# Nanobody substitutions against a hotdog fold thioesterase

The target is a hotdog fold thioesterase from Acetobacteraceae, or possibly one domain of it: MGIWKRALPPEVFAKNHAATLPALLGIRLVEWGEDYARATMPVDDRHVQPAGILHGGASVVLAETIGSVCGVMALEEGWTVVGLEVNANHLAAVPKGDSVEAVCRPLQLGRSVQVWQIEMRRGDGRLSCVSRLTTVVRQVRGG

The starting binder is a nanobody, numbered sequentially rather than by an antibody scheme: QVQLQESGGGLVQAGGSLRLSCAASGNIYRLVRLGWYRQAPGKEREFVAAIWDTGNPTYADSVKGRFTISRDNAKNTVYLQMNSLKPEDTAVYYCASTIGDYWGQGTQVTVSS

This is the structural model for those sequences.
């Protein structure tokens, strides 16, 4: 499975995120390839800022979500990630009624730190946001 | 993994209509956004229209009001209804999925004056 050590089917993602911020924003994991994962987020009344276009903060939630999911999927059972830093550049407006698609790829998969790049595109294919997420690898206590 | 097959192109007089189809097969998760691009001779490929699996469409300004994109998720097929065709719509029309650069082979649309 390329860089992935665990699988997270889209239906399991949806179940795990029930009643969470990603679910509130309609974020869906839609697939992963050998070295990437994809997610989508609609742009409706929940997502817009006063000018009627996608709020940049909603894009940051999408980046944090898919980056953290990728971070966990790249680790064996017994390990997880926590977010350390996220940044974003907002490059094009996304109108209400459209959606964004995020593609997350690794920049660095270290033993203690991971860096993920997330590129988001709107319905016409234009790049709307580029984000990086830095995660810290942690061992899950238990069993 | 994904195959895209266009059909419905041809020769039509200005003001006429054509309906393009794109049959998609393979991993349905890679078909979340399907769309149409076109390339006229000597020009770069340009966006025409796309549709999300939720049914939400996006159009280039040059085709708004004349073209309608739709999809049948049960058949994994996307349609482009092209009305009020102009000679400048003449191009090879390509069906495409989003990430992964899955493209069909193209179908020729020629609009004569």
């Amino acid at each position: 499975m390329g860089i992935w050590k665990r699988a997270l089917p889209p239906e399991v993602f949806a179940k795990n995120h029930a009643a969470t911020l990603p679910a509130l924003l309609g974020i869906r994991l839609v697939e992963w390839g050998e070295d990437y994962a994809r997610a989508t987020m609609p742009v409706d009344d929940r997502h817009v800022q006063p000018a009627g276009i996608l709020h940049g903060g909603a894009s940051v939630v999408l980046a944090e979500t898919i980056g953290s999911v990728c971070g966990v999927m790249a680790l064996e059972e017994g390990w997880t990630v926590v977010g350390l830093e996220v940044n974003a550049n907002h490059l094009a407006a996304v109108p209400k009624g459209d959606s964004v698609e995020a593609v997350c790829r690794p920049l660095q998969l270290g033993r203690s730190v991971q860096v993920w790049q997330i590129e988001m595109r709107r319905g016409d294919g234009r790049l709307s946001c580029v984000s990086r997420l830095t995660t810290v690898v942690r061992q899950v206590r238990g069993g | 993994q994904v195959q895209l097959q266009e059909s419905g192109g041809g020769l039509v007089q200005a003001g006429g209509s054509l309906r393009l189809s794109c049959a998609a097969s393979g991993n349905i998760y890679r078909l979340v956004r399907l769309g149409w691009y076109r390339q006229a001779p000597g020009k770069e490929r340009e966006f025409v229209a796309a549709i999300w699996d939720t049914g939400n469409p996006t159009y280039a300004d040059s085709v708004k009001g004349r073209f309608t994109i739709s999809r049948d998720n049960a058949k994994n097929t996307v349609y482009l209804q092209m009305n009020s065709l102009k000679p400048e719509d003449t191009a090879v029309y390509y069906c495409a999925s989003t990430i992964g650069d899955y493209w069909g082979q193209g179908t020729q649309v020629t609009v004569s004056s």

None of these binders has been made or assayed, so every structure and binding effect is a computed prediction.

(1) The first candidate carries D53Y in the binder's CDR2, where the aspartate forms a salt bridge with target R28. It is a poorer predicted binder than the starting design, which remains the incumbent. The variant cannot be placed reliably on the target, so its contacts are unknown. Tyrosine is bulkier and uncharged, and the lost charge pairing is a likely cost.

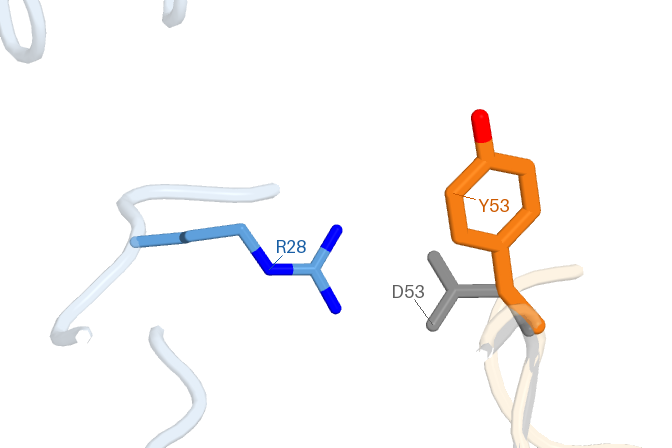
D53Y near target R28, laid onto the earlier design's pose, with the old side chain gray, the new one orange and target residues blue. Each close-up shows one of several predicted models, with close polar atoms joined by dashes; the discussion ignores those that don't recur across predictions.

(2) R33K+D53V alters two loops. In CDR1, R33 lies against target G123 and hydrogen bonds to its backbone, while D53 pairs with target R28. Predicted binding is weaker, and no dependable pose emerges. Valine cannot form the salt bridge either, although the lysine may share the blame.

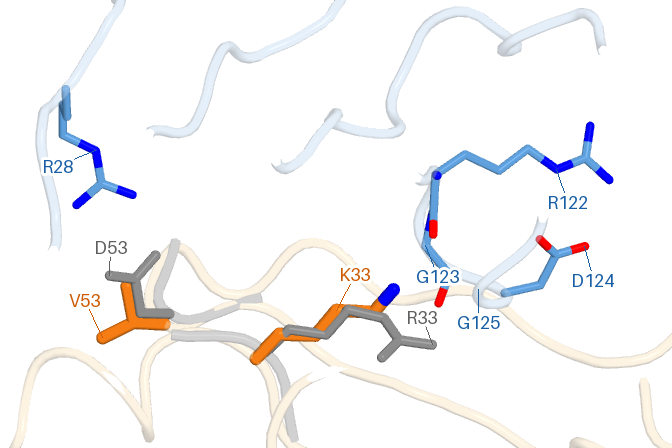
R33K+D53V laid onto the earlier pose, with target R28 and R122 to G125.

(3) R33K+N56S changes two residues that hydrogen bond to the target backbone, R33 at G123 and the CDR2 residue N56 at G97. The pair is expected to hurt, and the binder's position becomes uncertain. Both replacements can donate hydrogen bonds, but perhaps not with the reach or geometry these sites need.

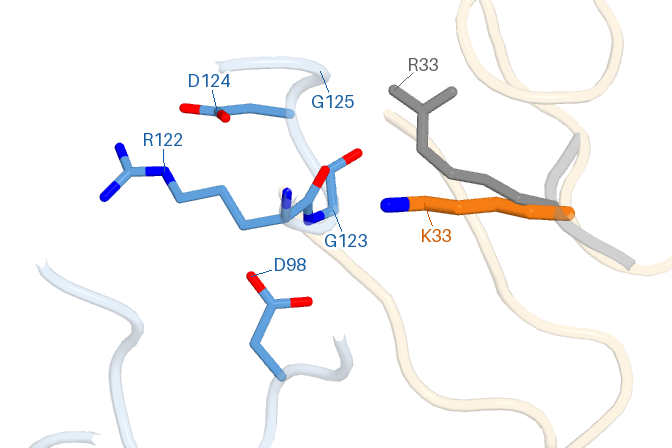
R33K laid onto the earlier pose, with target D98 and R122 to G125.

(4) R30Q+R33K falls entirely within CDR1. R30 rests against target E31 and forms a salt bridge with it, and R33 bonds to the backbone of target G123. The combination is predicted to impair binding and gives no trustworthy complex. Losing the charge opposite E31 is a plausible cause. Since R33K never appears alone, its own effect is unresolved.

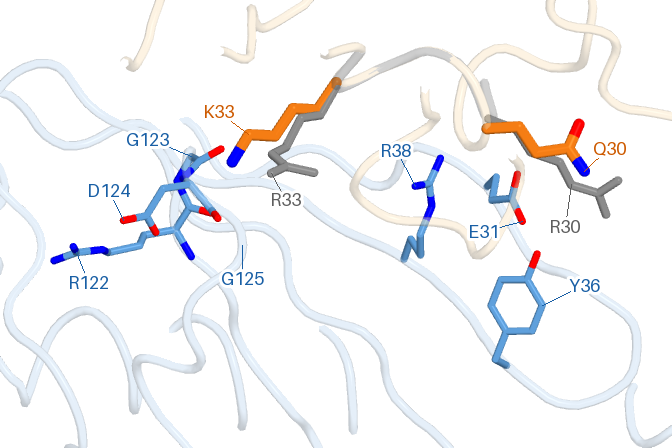
R30Q+R33K laid onto the earlier pose, with target E31, Y36, R38 and R122 to G125.

(5) R30S replaces only the arginine that pairs with target E31. This candidate is a poorer predicted binder, with no settled orientation. Serine is short and neutral, so it probably gives up both the salt bridge and the packing.

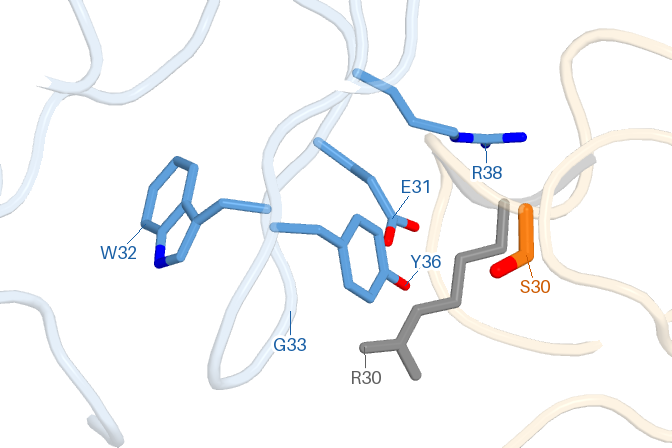
R30S laid onto the earlier pose, with target E31, Y36 and R38.

(6) In N56Y+I99T, the asparagine bonded to the backbone of target G97 becomes aromatic, and the CDR3 isoleucine lying against target R38 becomes smaller and polar. The changes are expected to hurt. The modelled pose is too uncertain to show whether a lost hydrogen bond or reduced nonpolar contact is responsible.

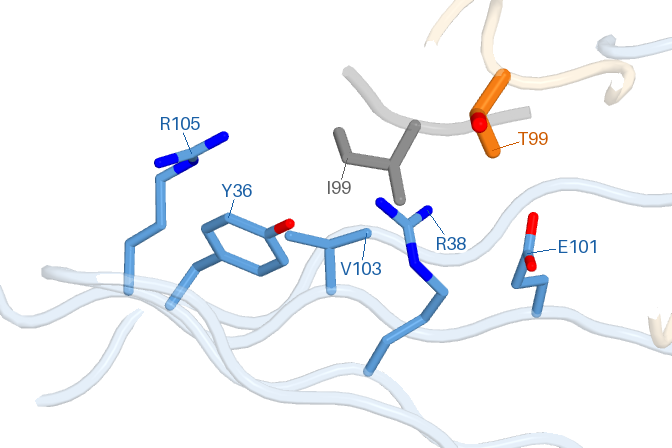
I99T with target Y36, R38, E101 and V103.

(7) R33G+T58N removes the side chain facing target G123 and replaces a CDR2 threonine that hydrogen bonds to target D98 and contacts G123 and D124. Predicted binding is weaker, and the arrangement of the complex is doubtful. Glycine offers no side-chain bond and may loosen CDR1, while asparagine lacks threonine's methyl group. Either could matter.

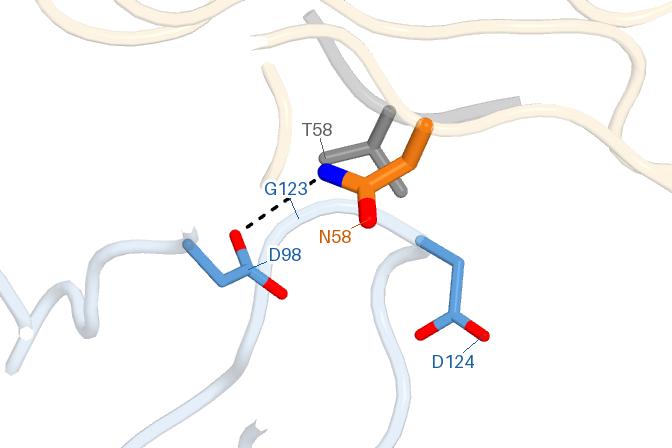
T58N with target D98, G123 and D124.

(8) D53Y+T58H puts rings in place of the aspartate paired with target R28 and the threonine beside target D98. It is predicted to impair binding and yields no credible placement. D53Y alone already lowers predicted binding, so little can be learned about the histidine.

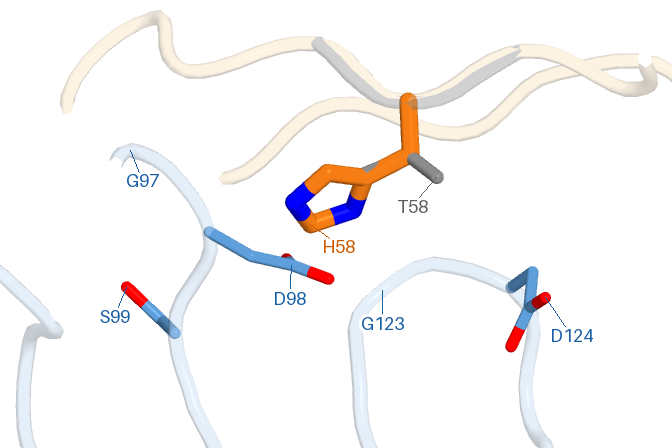
T58H laid onto the earlier pose, with target G97 to S99, G123 and D124.

(9) R30Q now appears by itself, replacing the partner of target E31 with a neutral amide. Predicted binding is weaker, again without a well-defined pose. Glutamine keeps much of arginine's length and can hydrogen bond, which suggests that the positive charge is what this position needs.

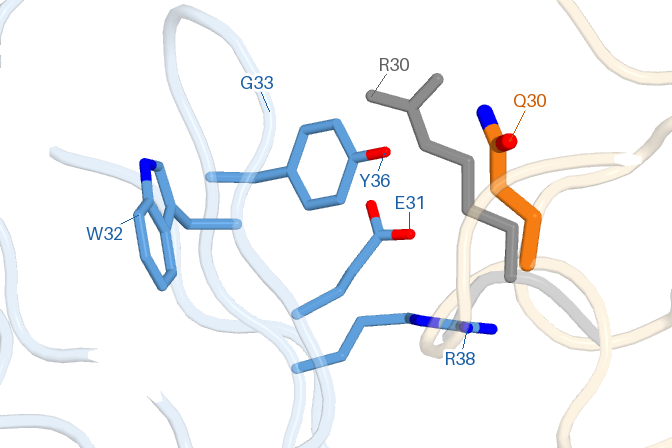
R30Q laid onto the earlier pose, with target E31, Y36 and R38.

(10) R30Y+T54S changes the arginine at target E31 together with a CDR2 threonine that only grazes target R28. The candidate is a poorer predicted binder, and its contacts cannot be assigned. The result fits the other neutral replacements of R30, though a contribution from T54S cannot be excluded.

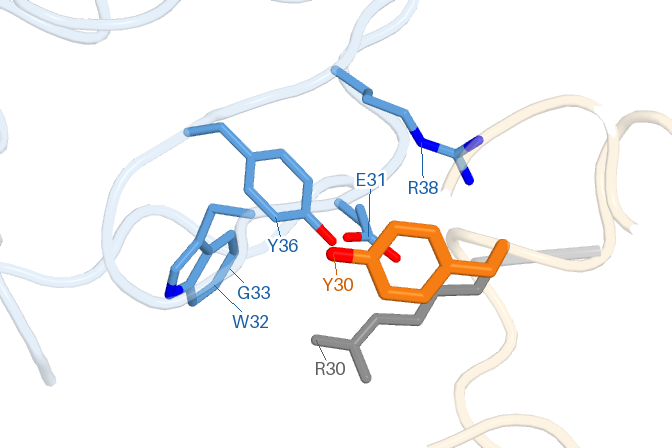
R30Y laid onto the earlier pose, with target E31, Y36 and R38.

(11) R33S+W52Y alters the contact with target G123 and the central CDR2 tryptophan, which hydrogen bonds to target D98 and covers S99, V100, E101 and G123. The pair is expected to hurt, and no convincing binding mode is found. Tyrosine's smaller ring may cover this strand less well, or serine may fall short of the G123 backbone.

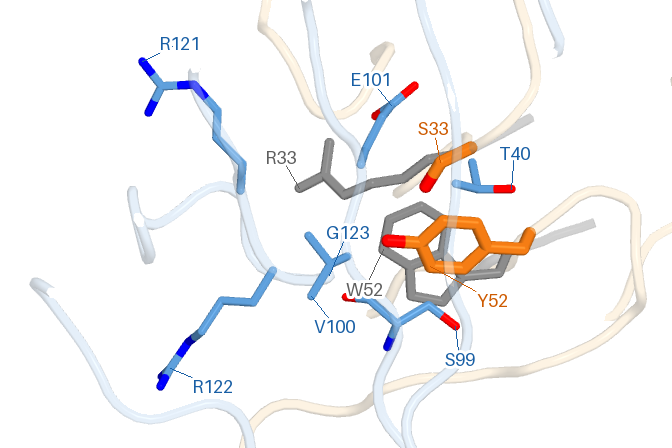
R33S+W52Y with target S99 to E101 and R121 to G123.

(12) T98Q lengthens a CDR3 residue that has only marginal contact with target R38 and E101. It is predicted to impair binding and leaves the pose in doubt. Such faint contacts do not explain the loss, which might instead reflect a change in loop shape. The starting design is still the incumbent.

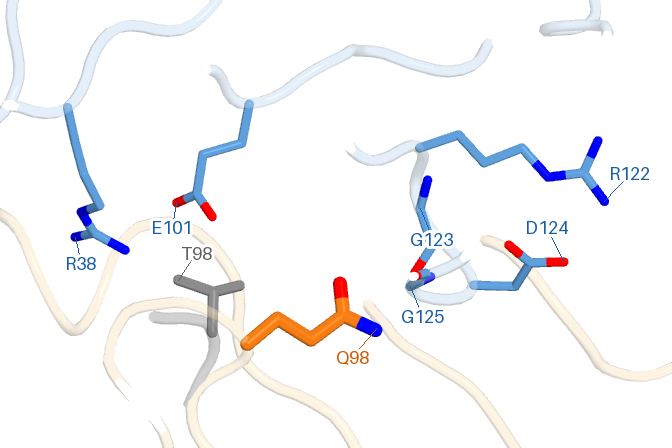
T98Q laid onto the earlier pose, with target R38, E101 and R122 to G125.

(13) V32T+I99M changes a CDR1 valine that touches target V30 and the isoleucine against target R38. Predicted binding is stronger, and this candidate becomes the incumbent. T32 keeps the V30 contact, adds one with target T40 and hydrogen bonds to target E101. M99 reaches target V103, while binder Y29 loses touch with target V30. Threonine probably suits this partly polar spot because it adds a hydroxyl to a valine-like shape, but the flexible methionine may contribute as well.

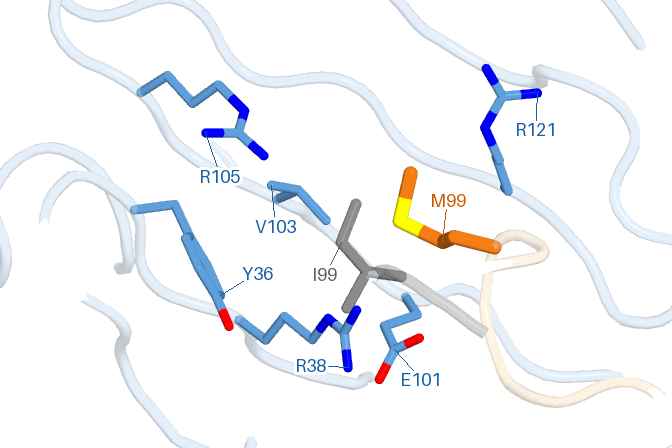
I99M with target R38, E101, V103 and R121.

(14) T58V replaces a threonine that, in the new incumbent, merely brushes target D98, G123 and D124. The substitution is expected to help and is carried forward. V58 sits against target D98. The hydroxyl no longer holds a steady hydrogen bond in the preceding design, so exchanging it for a methyl group plausibly improves packing at little cost.

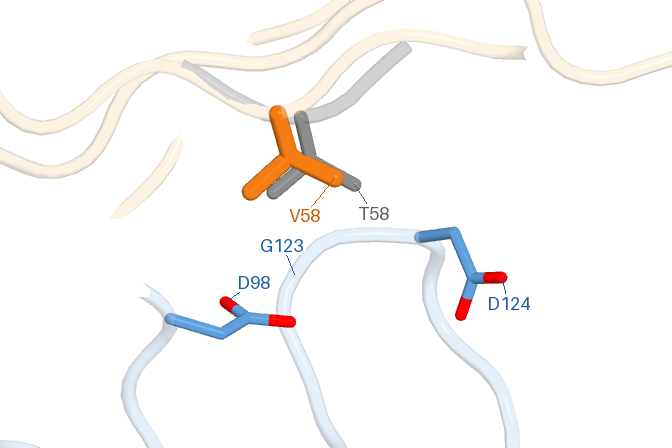
T58V with target D98, G123 and D124.

(15) Y29N removes a CDR1 ring that leans on target E31. Predicted binding is essentially unchanged, and the incumbent keeps its tyrosine. N29 makes no lasting contact with the target, while binder N56 regains its hydrogen bond to the backbone of target G97. The ring may contribute little, or the recovered bond may offset its loss.

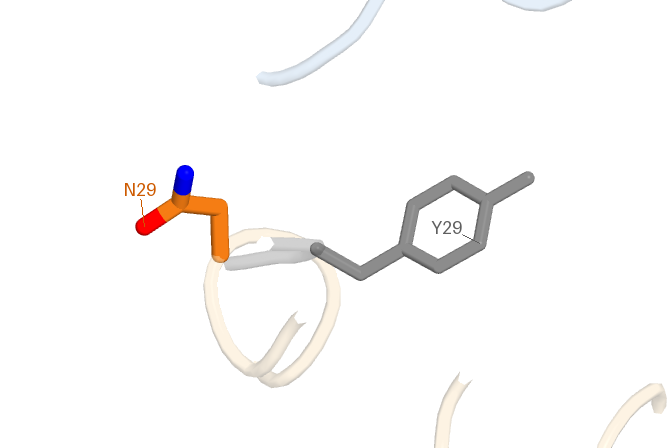
Y29N with the old binder laid onto the new pose and no target residue close enough to be drawn.

(16) V58A trims the side chain resting on target D98 to a single methyl group. The candidate is a much poorer predicted binder, so valine stays. No reliable complex is obtained. Alanine presumably leaves a gap, and comparison with threonine and valine suggests that this site favors a compact, branched side chain, preferably nonpolar.

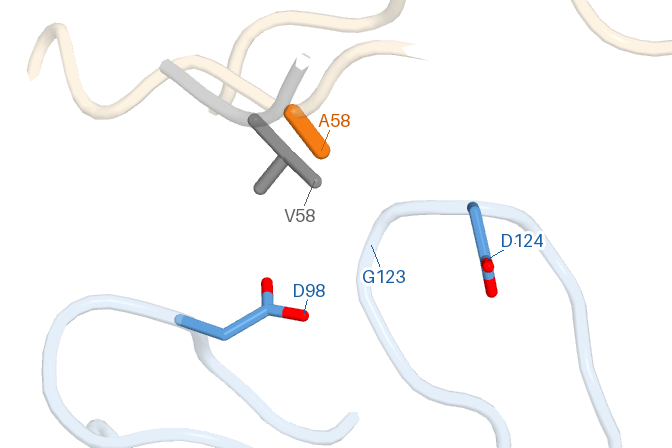
V58A with target D98, G123 and D124.

(17) R33N+G100L shortens an arginine that now touches target G123 and hydrogen bonds to the backbones of R122 and G123. It also adds a side chain to a CDR3 glycine with no persistent target contact. The pair is predicted to improve binding and is retained. N33 keeps the G123 backbone bond, and L100 settles against target R38, while binder M99 moves from R38 to target E101 and R121. Leucine may supply useful packing along the arginine's aliphatic stem, and asparagine may hold the backbone without bringing positive charge near target R121 and R122. Neither substitution is isolated, so neither can take the credit alone.

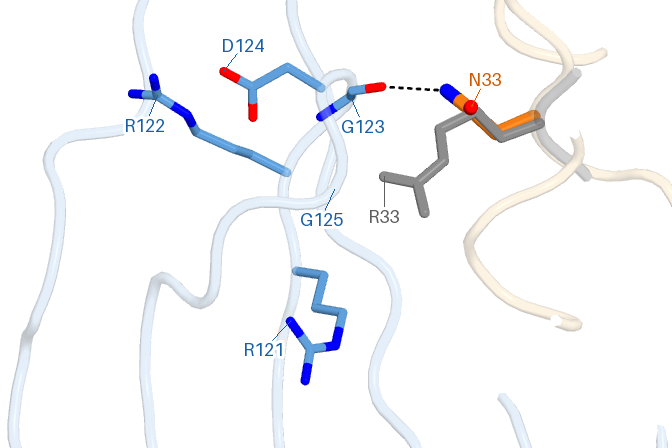
R33N with target R121 to G125.

The best design overall carries V32T+R33N+T58V+I99M+G100L. It is a much better predicted binder than the starting design, and its interface is modelled with confidence.

Its sequence is: QVQLQESGGGLVQAGGSLRLSCAASGNIYRLTNLGWYRQAPGKEREFVAAIWDTGNPVYADSVKGRFTISRDNAKNTVYLQMNSLKPEDTAVYYCASTMLDYWGQGTQVTVSS

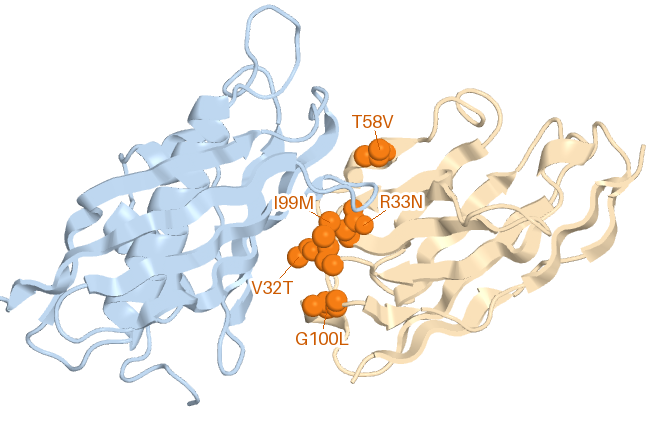
The whole final complex, with the target pale blue, the binder pale orange and the side chains that differ from the start as orange spheres.

Against this target, the predictions favor keeping two salt bridges, binder R30 to target E31 and binder D53 to target R28. Every candidate that neutralizes either has weaker predicted binding. R30 also hydrogen bonds to target Y36 and, through its backbone, to R38, despite the like charge nearby. Binder W52 spreads a large aromatic surface over target S99 to E101, R122 and G123 and bonds to D98, although its importance is never probed alone. In the binder framework, Y37 bonds to the backbone of target D124, and F47 lies against the same residue.

Around these anchors, the predictions favor valine at binder position 58, against target D98. With the caveat that they arrive in pairs, they also favor a small hydroxyl-bearing residue at 32 for target R38 and E101, a neutral hydrogen-bonding amide at 33 for the G123 backbone, and long nonpolar side chains at 99 and 100 along target E101, R121 and R38. Binder position 29 tolerates losing its ring. The changes to avoid are removing either salt bridge, placing glutamine at 98 and, above all, shrinking position 58 to alanine.